The target is a PRC-barrel domain-containing protein from Streptomyces.

Target sequence: MTDTKPSAAEPPAVGTAVVDTARGQVGEVRDVQYGHVYLRPFGGGREWPAEPGFVRTATPTEVLSAQVDR

Starting minibinder sequence: SERRALRFAKRLIKIAKGADPELVERLKSFAELFRDGELSEDQFLSALHSTFAKVFAKLNGLDVNAKETRAKVKREFQKLLKEEGVKYTIPANQ

Folding the sequences together gives this model.
Amino acid sequence: MTDTKPSAAEPPAVGTAVVDTARGQVGEVRDVQYGHVYLRPFGGGREWPAEPGFVRTATPTEVLSAQVDR
Amino acid sequence: SERRALRFAKRLIKIAKGADPELVERLKSFAELFRDGELSEDQFLSALHSTFAKVFAKLNGLDVNAKETRAKVKREFQKLLKEEGVKYTIPANQ
Repeated sequence: MTDTKPSAAEPPAVGTAVVDTARGQVGEVRDVQYGHVYLRPFGGGREWPAEPGFVRTATPTEVLSAQVDR
Repeated sequence: SERRALRFAKRLIKIAKGADPELVERLKSFAELFRDGELSEDQFLSALHSTFAKVFAKLNGLDVNAKETRAKVKREFQKLLKEEGVKYTIPANQ
């Protein structure tokens, strides 16, 4: 099944759990501005800038996994 | 250069301390990612410009998305880049 890459101009809402597919990392949307989606890891850590075209909504399983510390 | 870009980021962090602690942490995070080689210099400076826009708007009580605000941000960001000797071209669509 091919990844459905969002090519639409609709940015994710702040507070949404997403996957940065370029990094393979789950984060929470903190801000969307000037062609960047700013993501924060659920366990804390460094916020990073993501390209909107590589961001997709995280599944509930992905969110749960990201919230559980190993 | 890496050294000049990091010095520039430290200056933006000092300015951001007057606006919002979350924006300070965001700028610090970008500097760490850049130092660790996880952002190119262009990606770093682009993220700094975007975050500076929010800092500037907050300090001046402006709407970050307003066209007049974008123009003011561009002028001020370019001034700071020049002062620190950092080369970066702000994309025309910003």

All structures and binding outcomes here are predictions from modeled interfaces, not measurements.

Binder Ser29, in helix 2, rests against target Arg46 and hydrogen-bonds to the backbone of target Glu47. Is p.Ser29Asn deleterious to binding? Yes, it is predicted to be deleterious. The candidate has no reliable docked position, perhaps because the amide adds bulk without a compensating attraction. The starting sequence remains the working design.

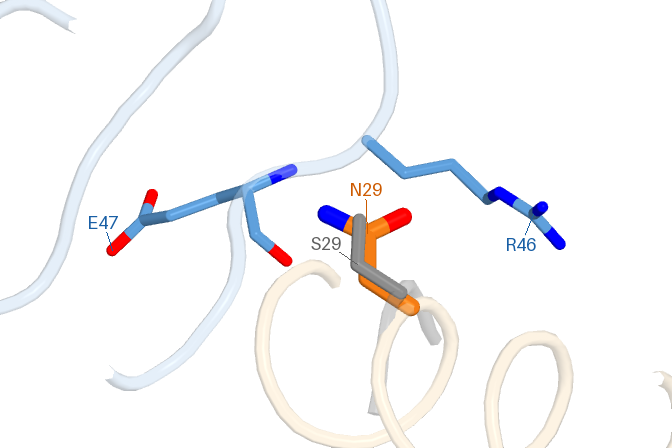
Binder p.Ser29Asn beside target Arg46 and Glu47, with the old side chain gray, the new one orange and target residues blue. Throughout, dashed lines are the polar contacts of just the one model drawn; the description keeps to bonds found in a majority of the models.

Does p.Ser29Asp, replacing that same serine by target Arg46 and Glu47, improve binding, or is it a liability? It improves predicted binding and enters the working design. Aspartate keeps both contacts, and binder Val64 gains a backbone hydrogen bond to target Tyr34. Asparagine is similar in size, so negative charge near the arginine probably makes the difference.

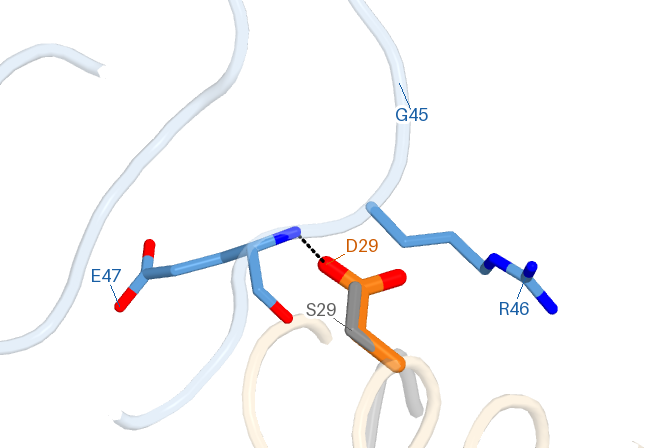
Binder p.Ser29Asp with target Gly45, Arg46 and Glu47.

In binder helix 3, His49 lies against target Tyr34, while Lys54 touches target Gln33 and forms a salt bridge with target Asp31. Is p.His49Phe with p.Lys54Gln harmful or helpful? Harmful, the model suggests, and the pair is dropped. Phe49 still meets Tyr34 and Gln54 still meets Gln33, but the salt bridge becomes a hydrogen bond. Losing the charge may be the cost, though neither substitution is tested alone.

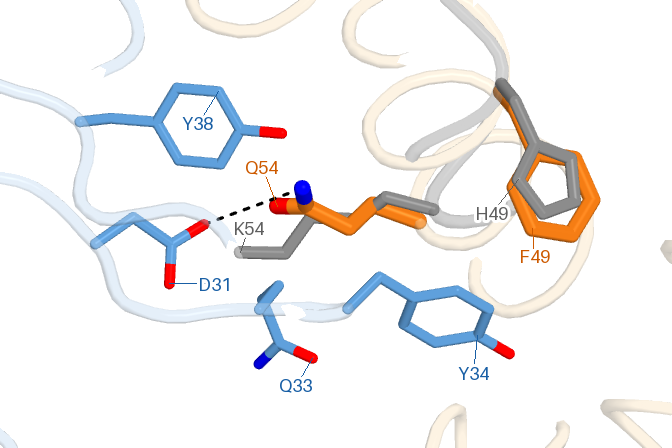
Binder p.Lys54Gln and p.His49Phe with target Asp31, Gln33, Tyr34 and Tyr38.

Binder Phe30, in helix 2, nestles against target Tyr38, Trp48 and Pro49, and binder Lys54 pairs with target Asp31. Should we worry about p.Phe30Tyr with p.Lys54Arg? Yes, binding is predicted to worsen greatly, so both are discarded. No convincing complex emerges. Either the added hydroxyl or the broader arginine tip could crowd the interface.

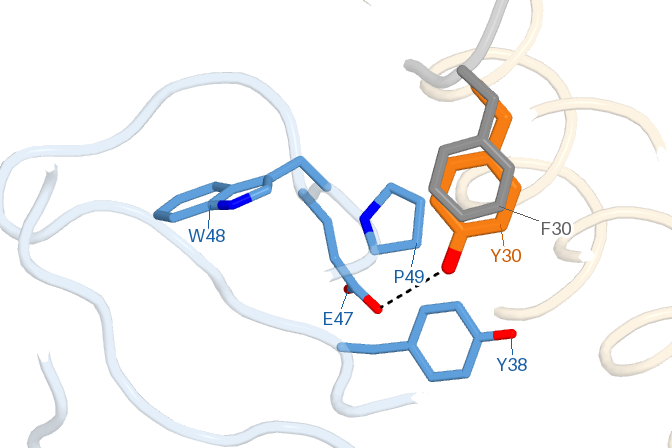
Binder p.Phe30Tyr with target Tyr38, Glu47, Trp48 and Pro49.

Binder Leu33, also in helix 2, leans on target Arg46 and Trp48. Compared with the working design, does the p.Leu33Ala candidate bind better? No, predicted binding declines sharply, and leucine stays. The model cannot place this candidate with confidence. Alanine is probably too short to cover the tryptophan.

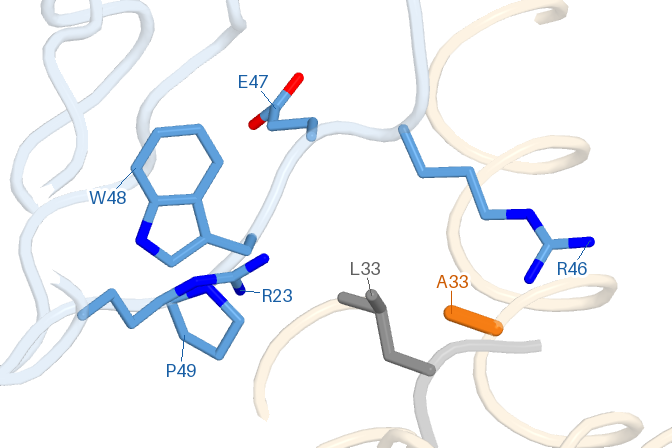
Binder p.Leu33Ala with target Arg23, Arg46, Trp48 and Pro49.

Binder Phe8, in helix 1, has no lasting target contact, whereas Phe30 meets target Tyr38, Trp48 and Pro49. How would binding shift with p.Phe8Leu and p.Phe30Leu? It is expected to strengthen greatly, and both join the working design. Leu8 stays off the interface and Leu30 touches only Pro49, but binder Thr51 and the backbone of binder Ala47 gain hydrogen bonds to target Tyr38. Removing the ring at position 30 may let helix 3 settle closer, although position 8 could contribute through the fold.

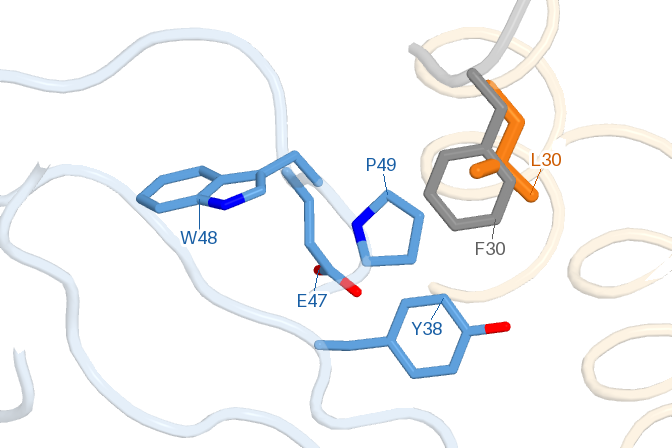
Binder p.Phe30Leu with target Tyr38, Glu47, Trp48 and Pro49.

Binder Glu41, in helix 3, makes no consistent contact with the target. Is p.Glu41Ile deleterious? No, it is predicted to be neutral, and it is not retained. Isoleucine finds no partner either, which probably explains the indifference.

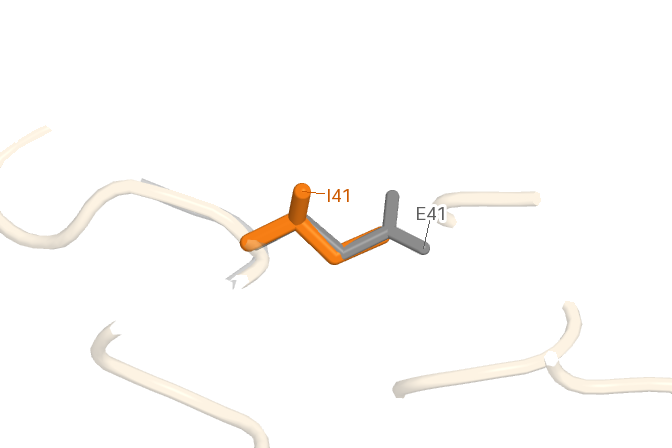
Binder p.Glu41Ile, with no target residue near enough to draw.

Binder Lys58 in helix 3, Gln78 and Leu81 in helix 4, and Lys87 in a loop all lack stable target contacts. Does combining p.Lys58Met, p.Gln78Glu, p.Leu81Met and p.Lys87Ser improve binding, or is it a liability? It improves computed binding, and all four enter the working design. None of the new residues engages the target, so contacts do not explain the gain.

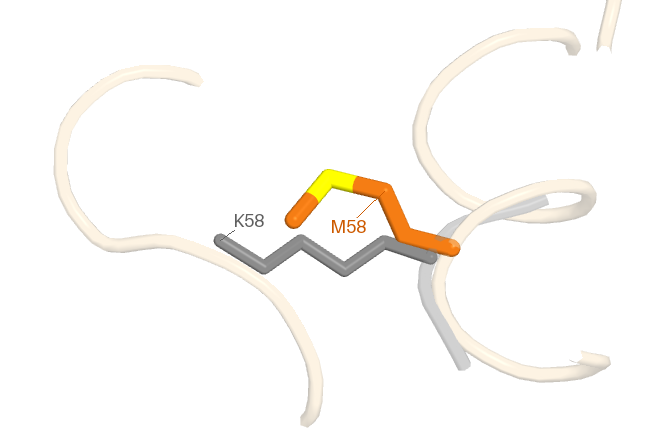
Binder p.Lys58Met, with no target residue near enough to draw.

Binder Leu30 touches target Pro49, while binder Met81 lies off the interface. Is p.Leu30Met with p.Met81Leu harmful or helpful? Neither, apparently: predicted binding is about level, and the working design stands. Met30 keeps the proline contact and Leu81 makes none. Target Arg46 gains a contact with binder Leu33 but loses its salt bridge to binder Glu32. Methionine, flexible and nonpolar, seems an adequate stand-in at position 30.

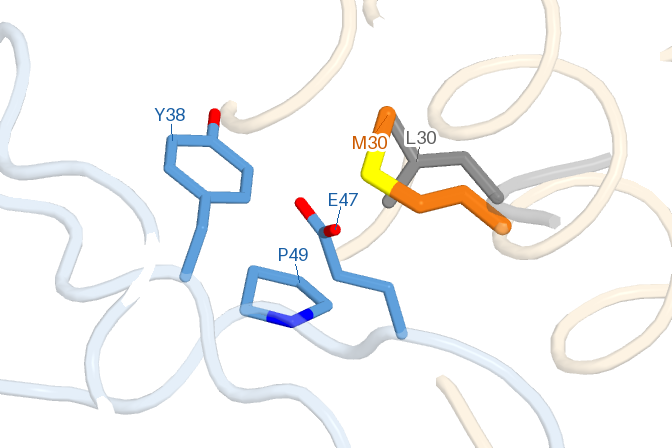
Binder p.Leu30Met with target Tyr38, Glu47 and Pro49.

The binder's loop residue Glu38 forms salt bridges with target Arg23 and Arg46. Binder Ser46 hydrogen-bonds to target His36, Lys54 pairs with target Asp31, and Arg70, in helix 4, lies against target Tyr34. Is there cause for worry in combining p.Glu38Gln, p.Ser46His, p.Lys54Asn and p.Arg70Trp? Yes, binding is predicted to become much worse, and the set is rejected. The candidate finds no dependable placement. Lost charge pairing and added bulk are both plausible causes.

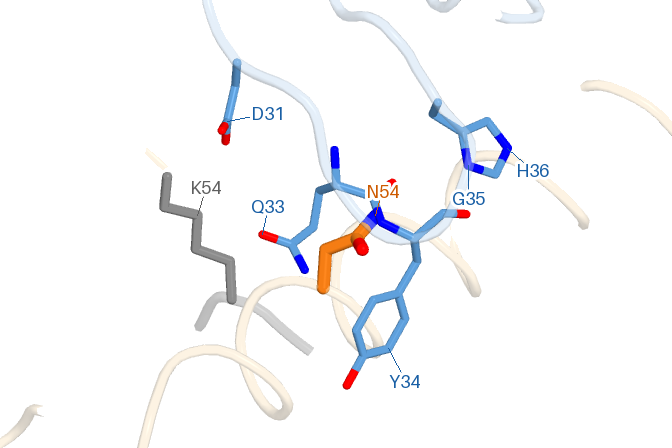
Binder p.Lys54Asn, overlaid on the earlier design's pose, near target Asp31, Gln33, Tyr34 and His36.

Binder Leu33 now rests on target Trp48. Does the p.Leu33Ile candidate bind better than the working design? No, modeled binding declines, so leucine is kept. Isoleucine touches both Trp48 and Arg46 of the target, so lost contact is not the explanation. Branching close to the backbone may suit the helix or this surface less well.

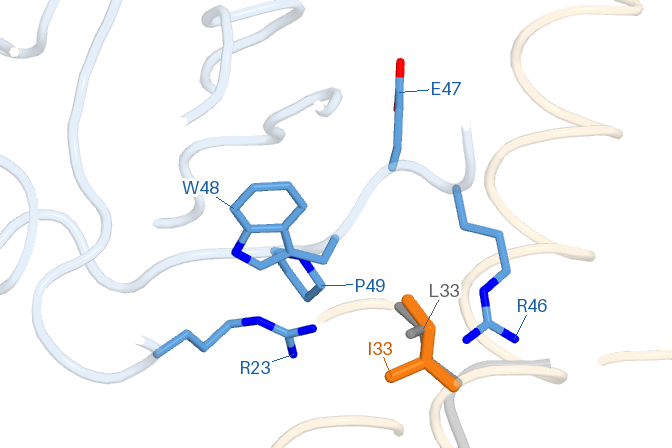
Binder p.Leu33Ile with target Arg23, Arg46, Trp48 and Pro49.

Binder Leu30 contacts target Pro49, and binder Arg70 contacts target Tyr34. How would binding shift with p.Leu30Phe and p.Arg70Tyr? It is expected to weaken greatly, and neither is kept. Tyr70 still meets Tyr34, and Phe30 regains target Tyr38 and Trp48. However, binder Ala47 loses its backbone hydrogen bond to Tyr38, and binder Glu32 its salt bridge to target Arg46. This fits the idea that a ring at position 30 holds helix 3 away, though Tyr70 may share the blame.

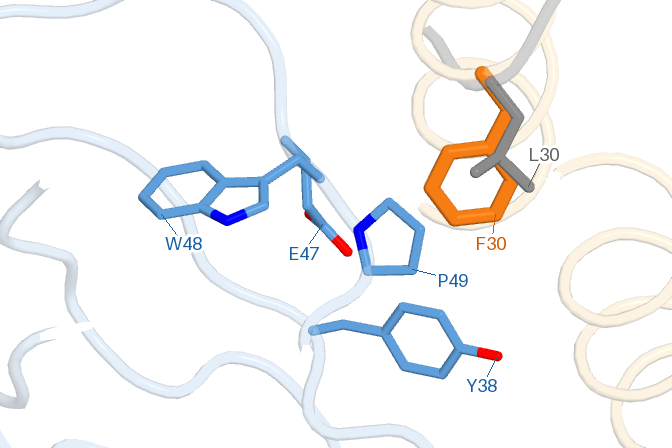
Binder p.Leu30Phe with target Tyr38, Glu47, Trp48 and Pro49.

In binder helix 2, Arg26 lies against target Tyr38 and forms salt bridges with target Asp31 and Glu47, while Asp36 pairs with target Arg46. Is p.Arg26Asn with p.Asp36Glu deleterious? Yes, severely so in the prediction, and both are set aside. The docking becomes uncertain. Short, neutral asparagine cannot form those salt bridges, though the longer acid at position 36 may also fit poorly.

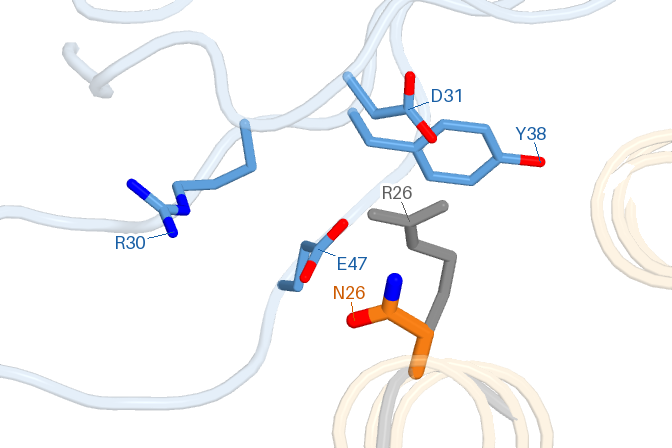
Binder p.Arg26Asn, overlaid on the earlier design's pose, with target Arg30, Asp31, Tyr38 and Glu47.

Binder Arg26 and Lys54 both pair with target Asp31, and Arg26 also reaches target Glu47. Does p.Arg26Lys with p.Lys54Arg improve binding, or is it a liability? It is a major predicted liability and is not adopted. No trustworthy arrangement appears, although both charges are preserved, so shape probably matters. Lysine may fail to span two acids, or arginine may misfit at position 54, as it perhaps does alongside p.Phe30Tyr.

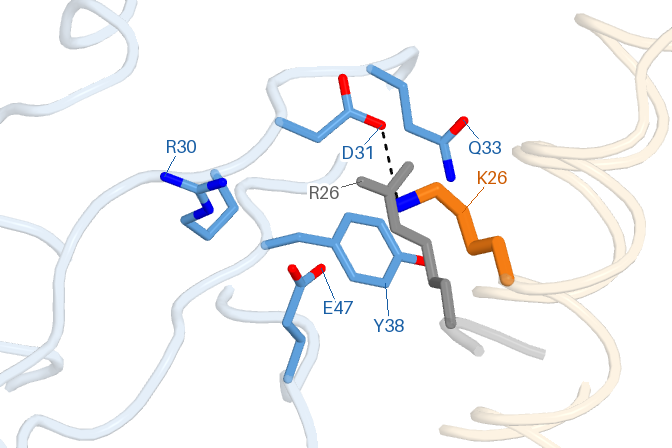
Binder p.Arg26Lys with target Arg30, Asp31, Tyr38 and Glu47.

Binder Val73, in helix 4, only grazes target Tyr34. Is p.Val73Lys harmful or helpful? Very harmful, according to the model, so valine remains. The candidate has no well-defined binding position. So slight a contact hardly explains this, but a long, charged side chain might disturb the binder's own packing around that tyrosine.

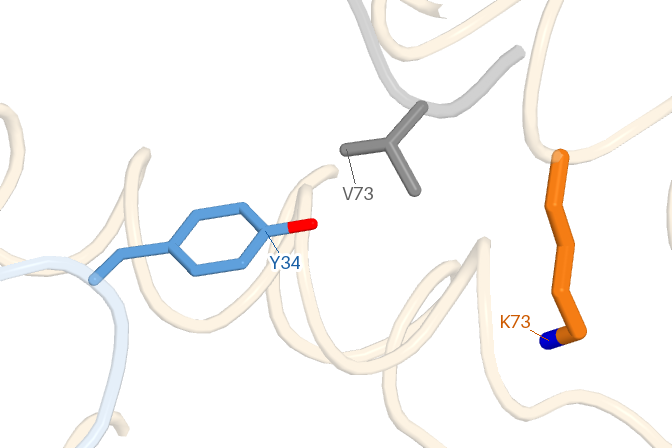
Binder p.Val73Lys, overlaid on the earlier design's pose, beside target Tyr34.

Binder Ser46 hydrogen-bonds to target His36, and binder Ala47 meets target Tyr38 and Pro49. In a binder loop, Val64 touches target Gln33 and Tyr34, with a backbone hydrogen bond to the latter, while Asn65 brushes both. Should we worry about combining p.Ser46Asp, p.Ala47Ile, p.Val64Pro and p.Asn65Thr? Yes, predicted binding worsens greatly, and all are discarded. No credible complex forms in the model. Larger side chains may crowd helix 3, and proline constrains the loop, but the individual effects are unresolved.

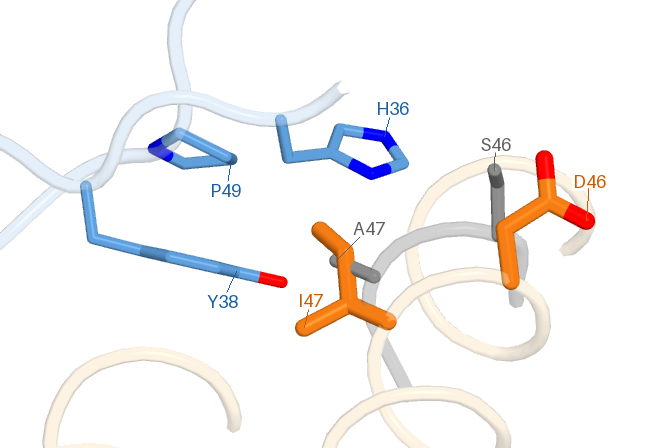
Binder p.Ala47Ile and p.Ser46Asp with target His36, Tyr38 and Pro49.

The best design overall carries p.Phe8Leu, p.Ser29Asp, p.Phe30Leu, p.Lys58Met, p.Gln78Glu, p.Leu81Met and p.Lys87Ser. It has a confidently modeled interface and is predicted to bind far better than the starting design.

Final sequence: SERRALRLAKRLIKIAKGADPELVERLKDLAELFRDGELSEDQFLSALHSTFAKVFAMLNGLDVNAKETRAKVKREFEKLMKEEGVSYTIPANQ

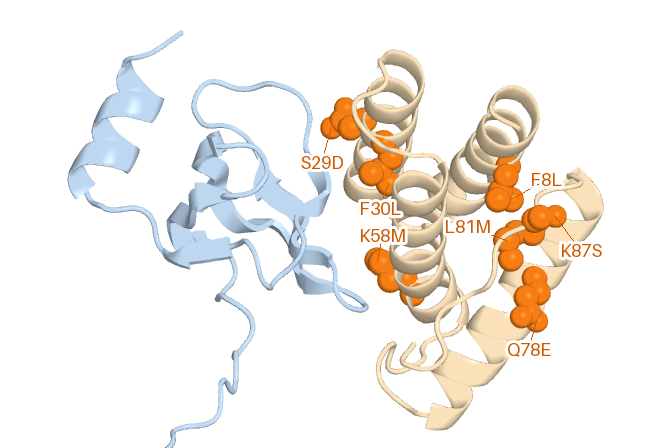
The final complex, with the target pale blue, the binder pale orange and side chains that differ from the start as orange spheres.

The predictions favor a binder that matches this target's charges and fits its aromatic residues without crowding them. Binder acids at positions 29, 32, 36 and 38 surround target Arg46, and binder Glu22 pairs with target Arg30. Binder Arg26 and Lys54 serve target Asp31, with Arg26 also reaching Glu47. Every candidate altering either fares worse, though always with other substitutions present.

Against target Trp48, the predictions favor leucine at binder position 33. Against target Pro49, they lean toward leucine or methionine at position 30, rather than an aromatic ring. Small binder residues at 46, 47, 50 and 51 supply hydrogen bonds around target His36 and Tyr38, while binder His49, Ala53, Val64, Arg70 and Gln94 enclose target Tyr34. The clearest things to avoid, each tested alone, are asparagine at binder position 29, alanine or isoleucine at 33, and lysine at 73.